The target is a Post-SET domain-containing protein from Solirubrobacterales.

Target sequence: MESRAERLALNEAAFRVANERAREWEERHQEMETELYLCECGDLSCPERIPLSREAYESVRSDSRRFFCAPGHQITDVETVIERHEHYVVVEKDPEVARLVTETDPRQP

Starting nanobody, numbered sequentially along the chain: QVQLVESGGGSVQAGGSLRLSCAASGVIDSIISMGWFRQAPGKQREFVAAIILETGTTYYADSVKGRFTITRDNAKNTMYLQMDSLKPEDTAVYYCNAIVLEPTFRLEEYWGQGTQVTVSS

This is the structural model for those sequences.
């Protein structure tokens, strides 16, 4: 269980890094208010793309434990759904991996 | 495409040290993170240590914290795992892992073939 939860959290953190690169690129070029982001679920092969406004994306990034994914892609034994939207859900990782997702957050000072 | 080659495994007495290497080649600029996992006989593969290249942040499983240190030589594109104060329970096949952001804006996971570490009492 510990190893599985850590592995899933590492996958979600990697998606977050990839999405942060996309967000930084858009910010520098200022091309769109809405961008297609990678679904930040525990499945590295997930093909889903999630349209988020700048505001919605930044809300998720305000907490290192928060990630977003396509509806039904959440893994409820390692995370809790805290918001439900038409095309995505926001999840909060359970405390056992809070340090891992906090320390790997590109926005962590 | 990324290729990972581990080396440095072997046999050592309890209390000894080993240093594992994982050399990465191919499209290395697209690597987001690298890590070490291990699998002991009859057990599931478990996380050992990781480094997030974006931040340089390292993370260790509780069972190895304080004894193992992950480092990276960017010039050689090689990650190391320094293993000190080895115990018989550290005996396992150690696997290097990389998560890569592909040009198609997808994540892909790459693994090495594994290297055996045996710690005898």
């Amino acid at each position: 269980m510990e190893s599985r939860a850590e592995r899933l959290a590492l996958n979600e953190a990697a998606f977050r890094v990839a999405n942060e690169r996309a967000r930084e690129w858009e910010e520098r070029h200022q091309e769109m208010e809405t961008e297609l982001y990678l679904c930040e679920c525990g499945d590295l092969s997930c093909p889903e793309r999630i349209p988020l406004s700048r505001e919605a994306y930044e809300s998720v990034r305000s907490d290192s434990r928060r990630f977003f994914c396509a509806p039904g892609h959440q893994i409820t034994d390692v995370e809790t759904v805290i918001e439900r939207h038409e095309h995505y859900v926001v999840v909060e990782k359970d405390p056992e991996v809070a340090r891992l997702v906090t320390e790997t957050d590109p926005r962590q000072p | 495409q990324v290729q990972l080659v581990e080396s440095g495994g072997g046999s050592v007495q309890a209390g000894g040290s080993l240093r594992l290497s994982c050399a990465a080649s191919g499209v290395i600029d697209s690597i987001i993170s690298m890590g070490w996992f291990r699998q002991a006989p009859g057990k599931q593969r478990e996380f050992v240590a990781a480094i997030i290249l974006e931040t340089g942040t390292t993370y260790y499983a509780d069972s190895v914290k304080g004894r193992f240190t992950i480092t990276r030589d960017n010039a050689k594109n090689t990650m190391y795992l320094q293993m000190d104060s080895l115990k018989p329970e550290d005996t396992a096949v150690y696997y290097c892992n990389a998560i890569v952001l592909e040009p198609t804006f997808r994540l892909e996971e790459y693994w090495g073939q594994g290297t055996q570490v045996t710690v005898s009492s």

All structures and binding changes described here are computed predictions, not measurements.

The first mutant, p.Thr57Ala + p.Ile99Leu, is made on the starting nanobody, which is the template until a better design replaces it. Binder Thr57 in CDR2 hydrogen-bonds to the backbone of target Glu103, and Ile99 in CDR3 rests against target Ala14 and Leu44. Following these mutations, the complex shows greatly impaired predicted binding. No reliable pose emerges, so the contacts cannot tell us whether the missing hydroxyl or the altered branching is responsible.

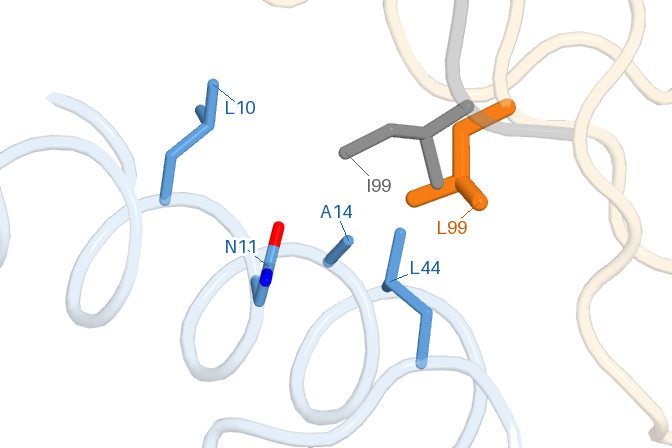
The p.Ile99Leu site beside target Ala14 and Leu44, with the old side chain gray, the new one orange and target residues blue. Only one of the repeated predictions is pictured each time, with dashes for its possible hydrogen bonds; some don't hold up in repeat predictions, and the text doesn't count them.

In p.Tyr59Leu + p.Phe105Val, the binder exchanges CDR2 Tyr59, which lies against target Arg99 and Leu100, and CDR3 Phe105, which touches target Ala22 and Leu38. This mutant is expected to bind far less avidly than the template. Leu59 meets target Leu100 and Thr104, while Val105 keeps Leu38 and a backbone hydrogen bond to target Arg49 but loses Ala22. The shorter reach of either side chain may contribute.

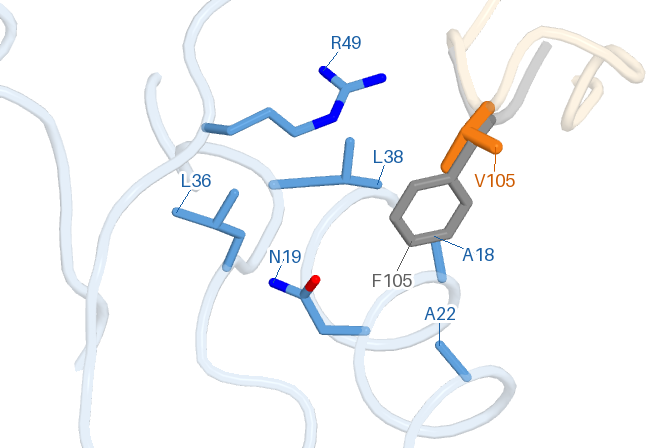
The p.Phe105Val site with target Ala22, Leu38 and Arg49.

The p.Arg106Tyr + p.Leu107Glu mutant changes neighbors in CDR3. Arg106 hydrogen-bonds to the backbone of target Ser45, and Leu107 sits on target Ala14, Phe15 and Leu44. The variant is predicted to lose much of its affinity. It cannot be placed with confidence, plausibly because a carboxylate is costly to bury against that nonpolar patch.

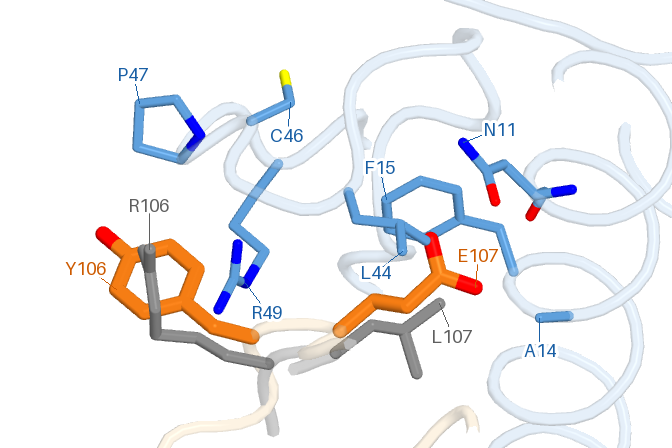
The p.Arg106Tyr + p.Leu107Glu mutant laid onto the template's pose, near target Phe15, Leu44 and Arg49.

With p.Thr55Gln + p.Arg106Asn, amides replace CDR2 Thr55, which touches target Pro106, and binder Arg106, the partner of target Ser45. After these mutations, the modelled binder holds on more tightly than the template does. Gln55 still touches the proline, while Asn106 gives up the hydrogen bond and only grazes target Arg49. The contacts do not explain the gain. Both mutations are carried forward in the new template.

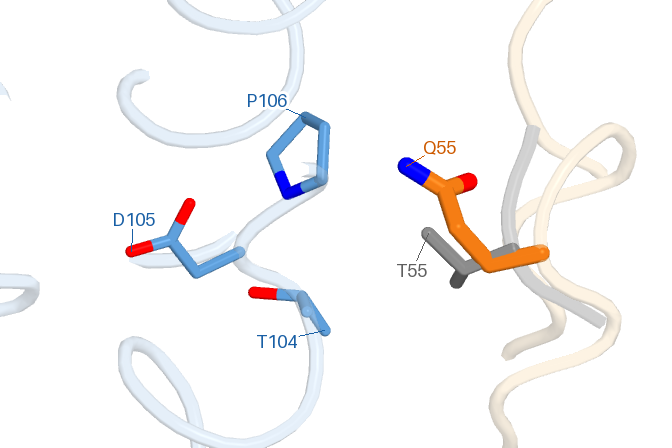
The p.Thr55Gln site with target Thr104, Asp105 and Pro106.

The p.Phe105Met + p.Leu107Arg mutant replaces the binder's ring on target Ala22 and Leu38 and its leucine on target Ala14, Phe15 and Leu44. Against the template, the computed outcome is strongly negative for binding. There is no dependable pose to inspect. Arginine probably suits the leucine's hydrophobic site poorly, though trading a rigid ring for flexible methionine could also cost.

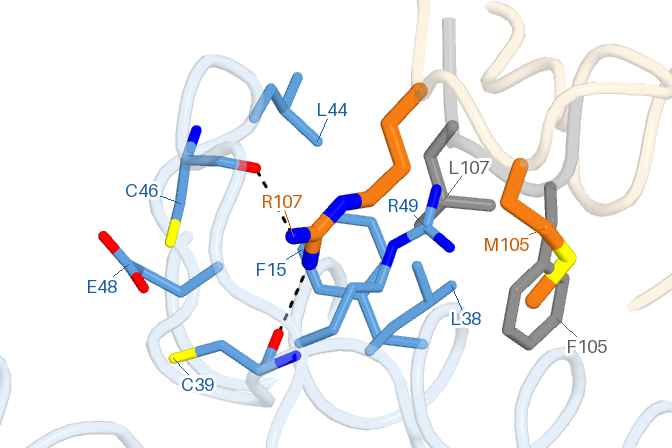
The p.Phe105Met + p.Leu107Arg sites with target Phe15, Leu38 and Leu44.

In p.Gln55Thr + p.Thr57Ala, binder position 55, beside target Pro106, returns to threonine, and position 57 loses the hydroxyl that bonds to target Glu103. Following these mutations, predicted binding is essentially unchanged, and the template stays. Thr55 only brushes target residues 103 to 106, and Ala57 lies against target Glu103 and Thr104. Binder Glu54 picks up target Pro106, while framework Phe47 lets go of target Ser3 and Glu6. The Thr57 hydrogen bond thus seems dispensable, which casts suspicion on p.Ile99Leu in the first mutant.

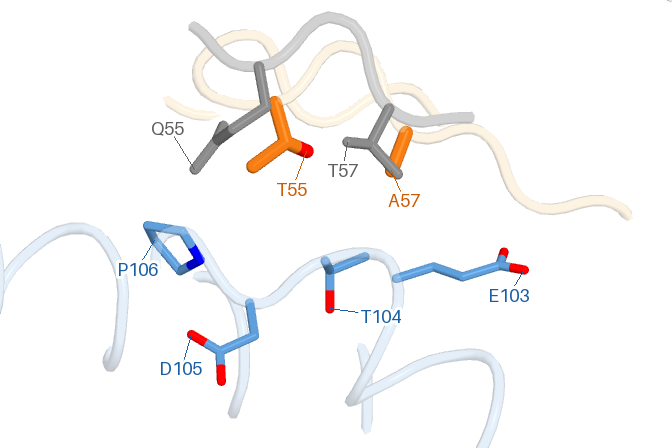
The p.Gln55Thr + p.Thr57Ala sites along target Glu103 to Pro106.

The p.Ile99Asp + p.Leu107Ile mutant alters CDR3 residues that share target Ala14 and Leu44. A large loss of affinity is predicted, and the binder finds no well-defined position. Aspartate on a nonpolar surface is the more obvious liability, but isoleucine branches closer to the backbone than leucine and may also fit badly.

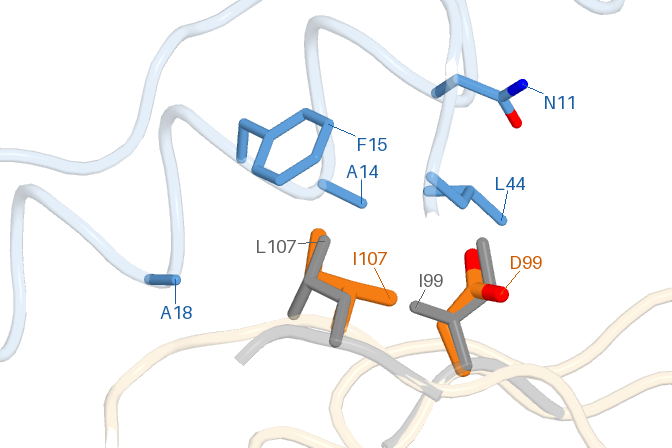
The p.Ile99Asp + p.Leu107Ile mutant laid onto the template's pose, near target Ala14, Phe15 and Leu44.

Both mutations of p.Glu54Gly + p.Tyr59Phe fall in CDR2. In the template, Glu54 barely reaches target Arg21, while Tyr59 hydrogen-bonds to target Glu6 and leans on it, Arg99 and Leu100. After the change, the binder is predicted to hold on more loosely. Gly54 makes no stable contact, Phe59 shifts to target Leu10, Leu100 and Thr104, and binder Phe47 loses Glu6. The ring may sit less well without its hydroxyl, or glycine may loosen the loop.

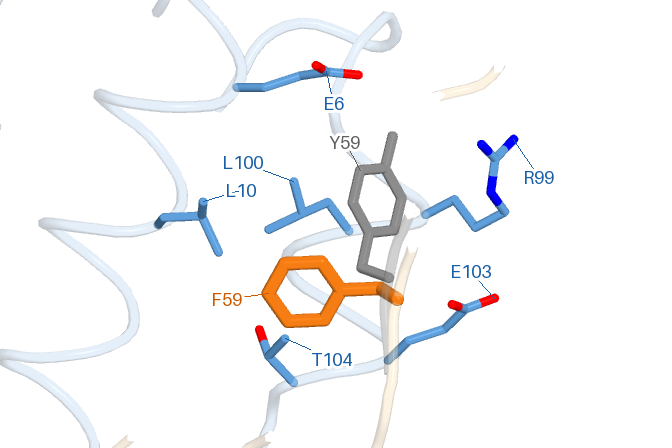
The p.Tyr59Phe site with target Glu6, Leu10, Leu100 and Thr104.

The p.Leu107Ser + p.Glu109Asp mutant shortens CDR3 side chains that both touch target Leu44, with Leu107 also covering Ala14 and Phe15. The computed effect on binding is strongly negative, and no trustworthy pose remains. Serine is probably too small and polar to cover the patch, although the shorter acid may share the blame.

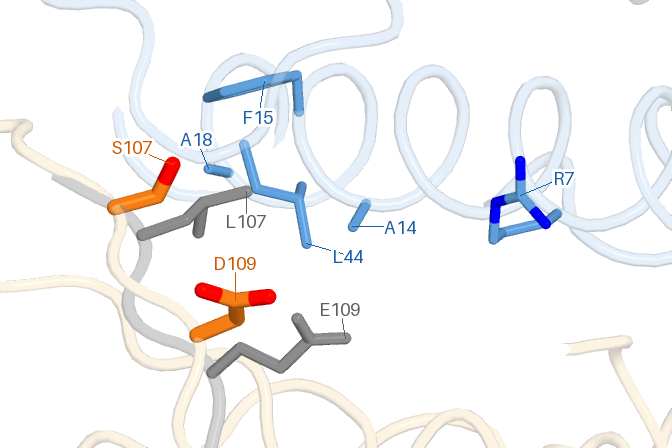
The p.Leu107Ser + p.Glu109Asp sites with target Arg7, Phe15 and Leu44.

In p.Glu54Thr + p.Phe105Ile, beta-branched residues replace binder Glu54, at the edge of target Arg21, and Phe105, which spans target Ala22 and Leu38. The modelled complex shows severely impaired binding. Thr54 has no steady partner, and Ile105 keeps target Leu38 and the backbone bond to Arg49 but misses Ala22. Binder Ile32 also loses target Ala18. The resemblance to Val105 suggests that the ring's reach matters.

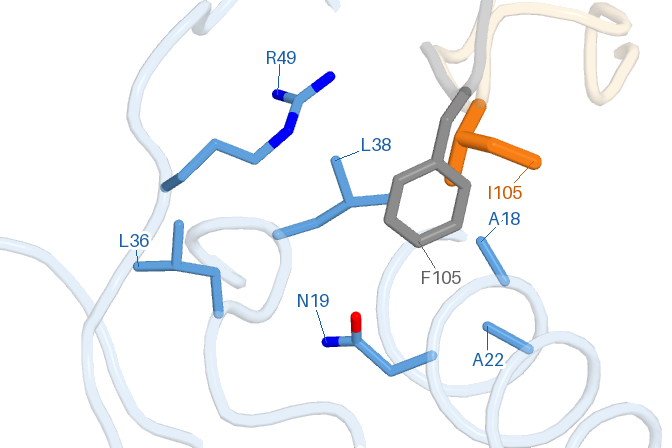
The p.Phe105Ile site with target Ala18, Ala22 and Leu38.

The p.Gln55Ile + p.Phe105Asp mutant changes the binder's contact with target Pro106 and puts an acid in place of the ring on target Ala22 and Leu38. By prediction, it should bind less avidly than the template. Ile55 stays on the proline, Asp105 retains only the backbone bond to target Arg49, and binder Asn106 gains a hydrogen bond to that arginine. Lost nonpolar packing is a likely cause, perhaps cushioned by the new bond.

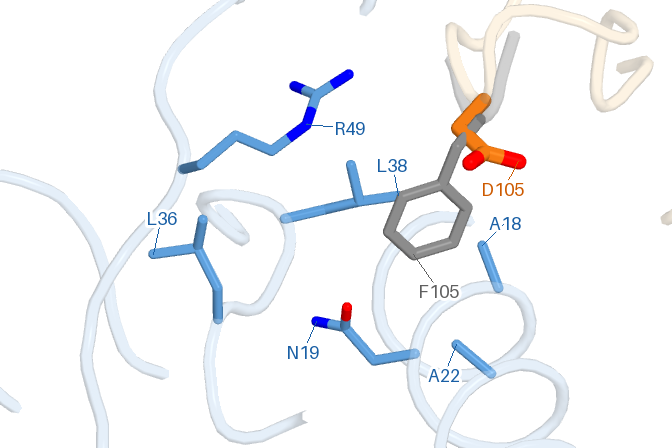
The p.Phe105Asp site with target Ala22, Leu38 and Arg49.

With p.Leu101Asp + p.Leu107Phe, CDR3 changes at Leu101, which rests on target Ala18, and at Leu107, on target Ala14, Phe15 and Leu44. The variant is expected to lose a great deal of affinity. Its placement is uncertain, so a charge beside Ala18 and an oversized ring at binder position 107 both remain possible reasons.

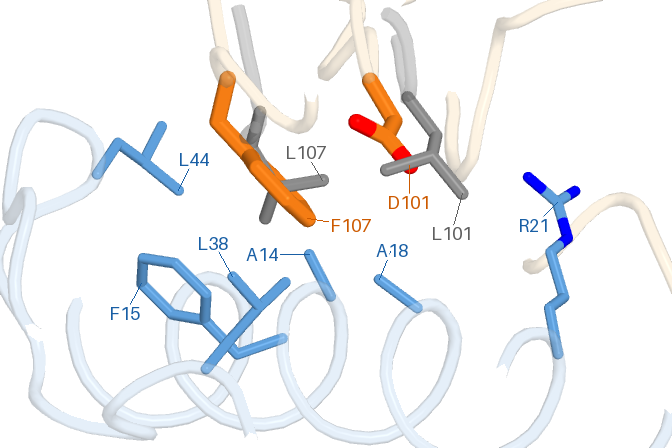
The p.Leu101Asp + p.Leu107Phe sites with target Phe15, Ala18 and Leu44.

The p.Ile32Asn + p.Phe105Tyr mutant replaces CDR1 Ile32, which touches target Val17 and Ala18, and adds a hydroxyl to the binder's ring on target Ala22 and Leu38. After these mutations, the predicted hold on the target is far looser, with no convincing pose. Each brings a polar group to a nonpolar contact, where shedding its water may go unrewarded.

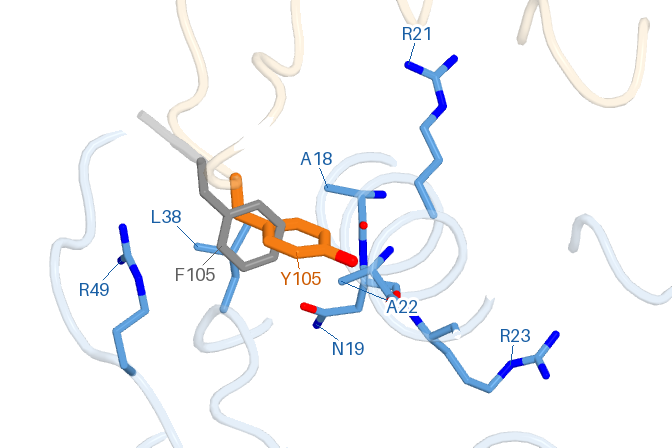
The p.Phe105Tyr site laid onto the template's pose, near target Ala22, Leu38 and Arg49.

In p.Ile32Glu + p.Gln55Ile, the binder's isoleucine on target Val17 and Ala18 becomes an acid, and its glutamine on target Pro106 becomes nonpolar. Relative to the template, the computed outcome is heavily negative for binding. No clear pose forms. Since Ile55 allowed a defined complex alongside Asp105, the charge at position 32 is the likelier cause.

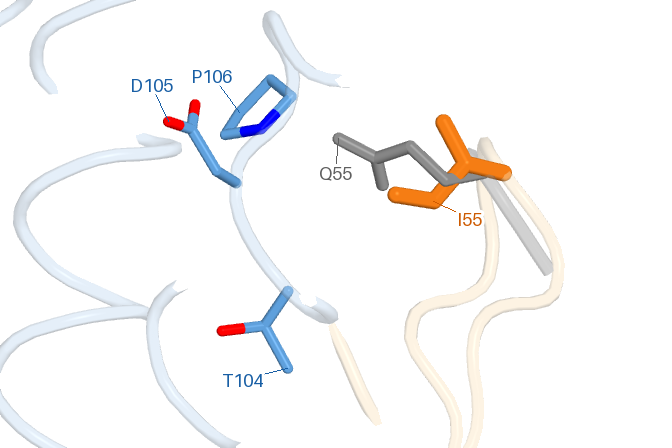
The p.Gln55Ile site laid onto the template's pose, near target Thr104, Asp105 and Pro106.

The p.Leu101Tyr + p.Leu107Tyr mutant puts aromatic rings where the binder's leucines meet target Ala18 and the patch of Ala14, Phe15 and Leu44. Following these mutations, predicted binding is greatly impaired and the arrangement of the complex is unresolved. The target's small alanines probably let CDR3 approach closely, leaving little room for tyrosines.

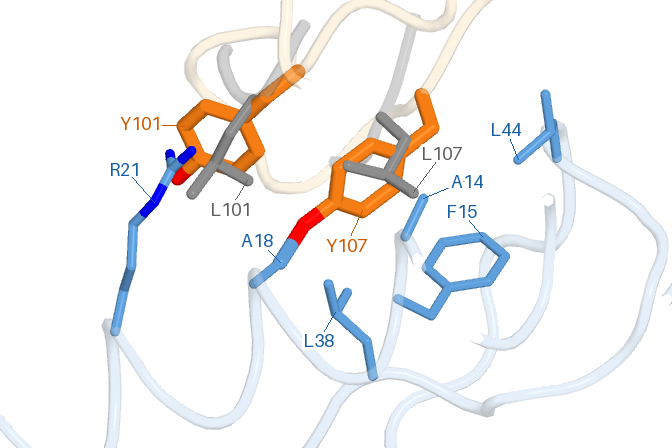
The p.Leu101Tyr + p.Leu107Tyr sites with target Ala14, Phe15, Ala18 and Leu44.

The p.Thr57Tyr + p.Leu101Ala mutant enlarges the binder residue bonded to target Glu103 and trims the one on target Ala18. It is expected to bind far less avidly than the template and yields no reliable contacts. Alanine may be too short to reach the helix, or tyrosine may crowd the target near Glu103.

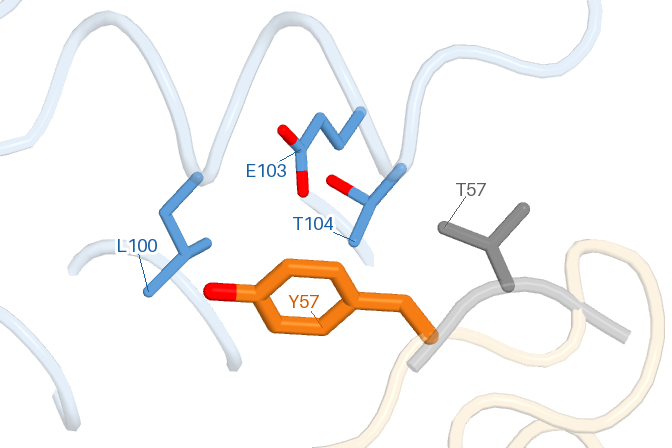
The p.Thr57Tyr site with target Leu100, Glu103 and Thr104.

In p.Tyr59Asp + p.Phe105Trp, an acid replaces the binder's tyrosine on target Glu6, Arg99 and Leu100, and a larger ring replaces the one on target Ala22 and Leu38. Affinity is predicted to fall sharply. Asp59 keeps Leu100 but sits near the like charge of Glu6. Trp105 moves onto target Arg21, Ala22 and Trp25, abandoning Leu38 and the backbone bond to Arg49. Among other shifts, binder Ile32 loses target Ala18, and Gln55 slides from target Pro106 to Thr104. Repulsion and a displaced CDR3 could both contribute.

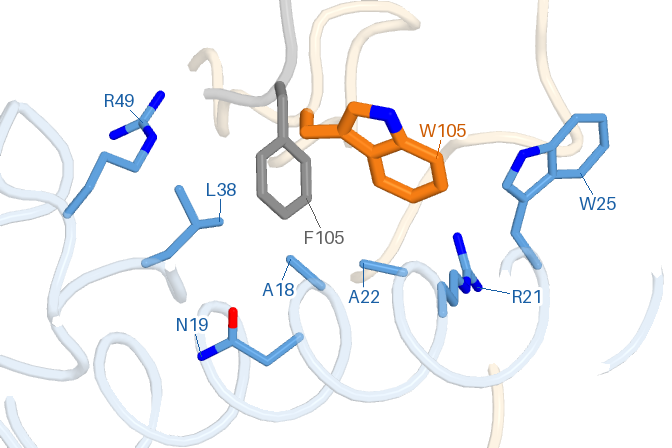
The p.Phe105Trp site with target Arg21, Ala22, Trp25 and Leu38.

The p.Thr57Lys + p.Tyr59Val mutant removes the CDR2 hydroxyls that bond to the backbone of target Glu103 and to target Glu6. After these mutations, the binder is predicted to hold on more tightly, and the mutant becomes the template. Lys57 runs along target Asp105 and Pro106 and hydrogen-bonds to the backbone of Gln108 and Pro109. Val59 settles on target Leu100, Glu103 and Thr104. Binder Phe47 gains target Leu100, Ile52 gains target Val17, and the Tyr60 backbone bonds to target Arg99, although Ile32 loses Ala18 and Phe47 its bond to Ser3. Lysine's reach and a closer approach allowed by valine may both help, but their effects cannot be separated.

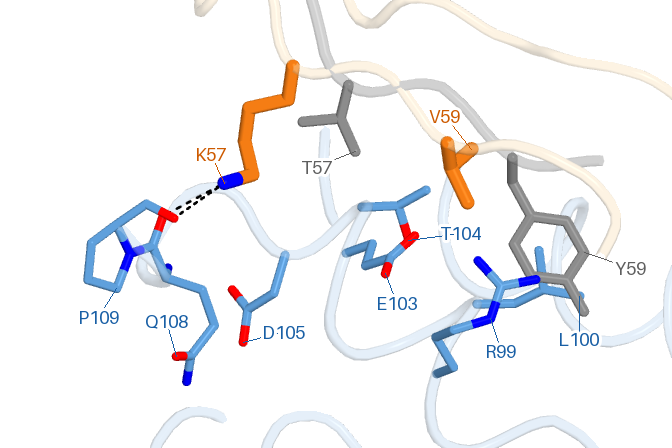
The p.Thr57Lys + p.Tyr59Val sites with target Leu100, Glu103, Asp105, Gln108 and Pro109.

The best design overall is p.Thr55Gln + p.Thr57Lys + p.Tyr59Val + p.Arg106Asn. Its interface is modelled with confidence, and its predicted binding is far better than that of the starting nanobody.

Final sequence: QVQLVESGGGSVQAGGSLRLSCAASGVIDSIISMGWFRQAPGKQREFVAAIILEQGKTVYADSVKGRFTITRDNAKNTMYLQMDSLKPEDTAVYYCNAIVLEPTFNLEEYWGQGTQVTVSS

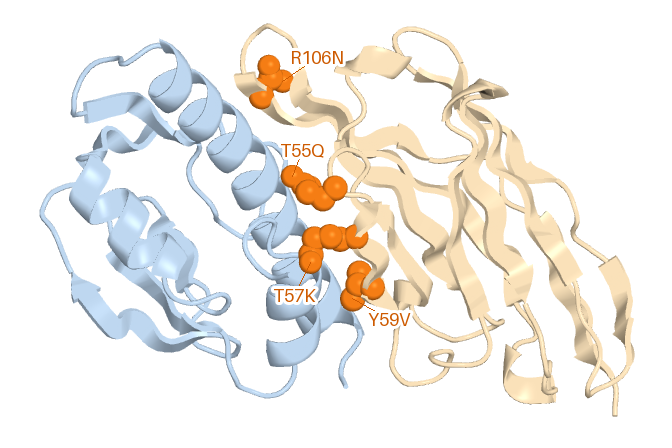
The whole final complex, with the target pale blue, the binder pale orange and the side chains that differ from the start as orange spheres.

Against this target, the predictions favor a closely fitted hydrophobic core. Binder Ile99 and Leu107 cover target Ala14 and Leu44, with Leu107 also on Phe15, while binder Leu101 meets target Ala18 and Ile32 meets target Val17. Binder Phe105 bridges target Ala22 and Leu38, with its backbone bonded to Arg49. Every mutant that altered one of these binder positions fared worse, even with conservative replacements, although mutations always came in pairs and individual costs are inferred. Charges, polar groups and changes of size or branching are best avoided here.

The predictions leave more freedom at binder position 106, where asparagine serves, and in CDR2. There they favor glutamine at 55 beside target Pro106, and a long, positive lysine at 57 reaching the target's C-terminal loop, paired with a compact valine at 59. An acid at 59, near target Glu6, looks unfavorable. Around the core, the best model has salt bridges from binder Glu54, Asp62, Lys65 and Glu109 to target Arg21, Arg99, Glu103 and Arg7, respectively, though none was tested alone. Overall, the predictions favor preserving the nonpolar contacts of CDR1 and CDR3 while fitting CDR2 to the target stretch from Arg99 to Pro109.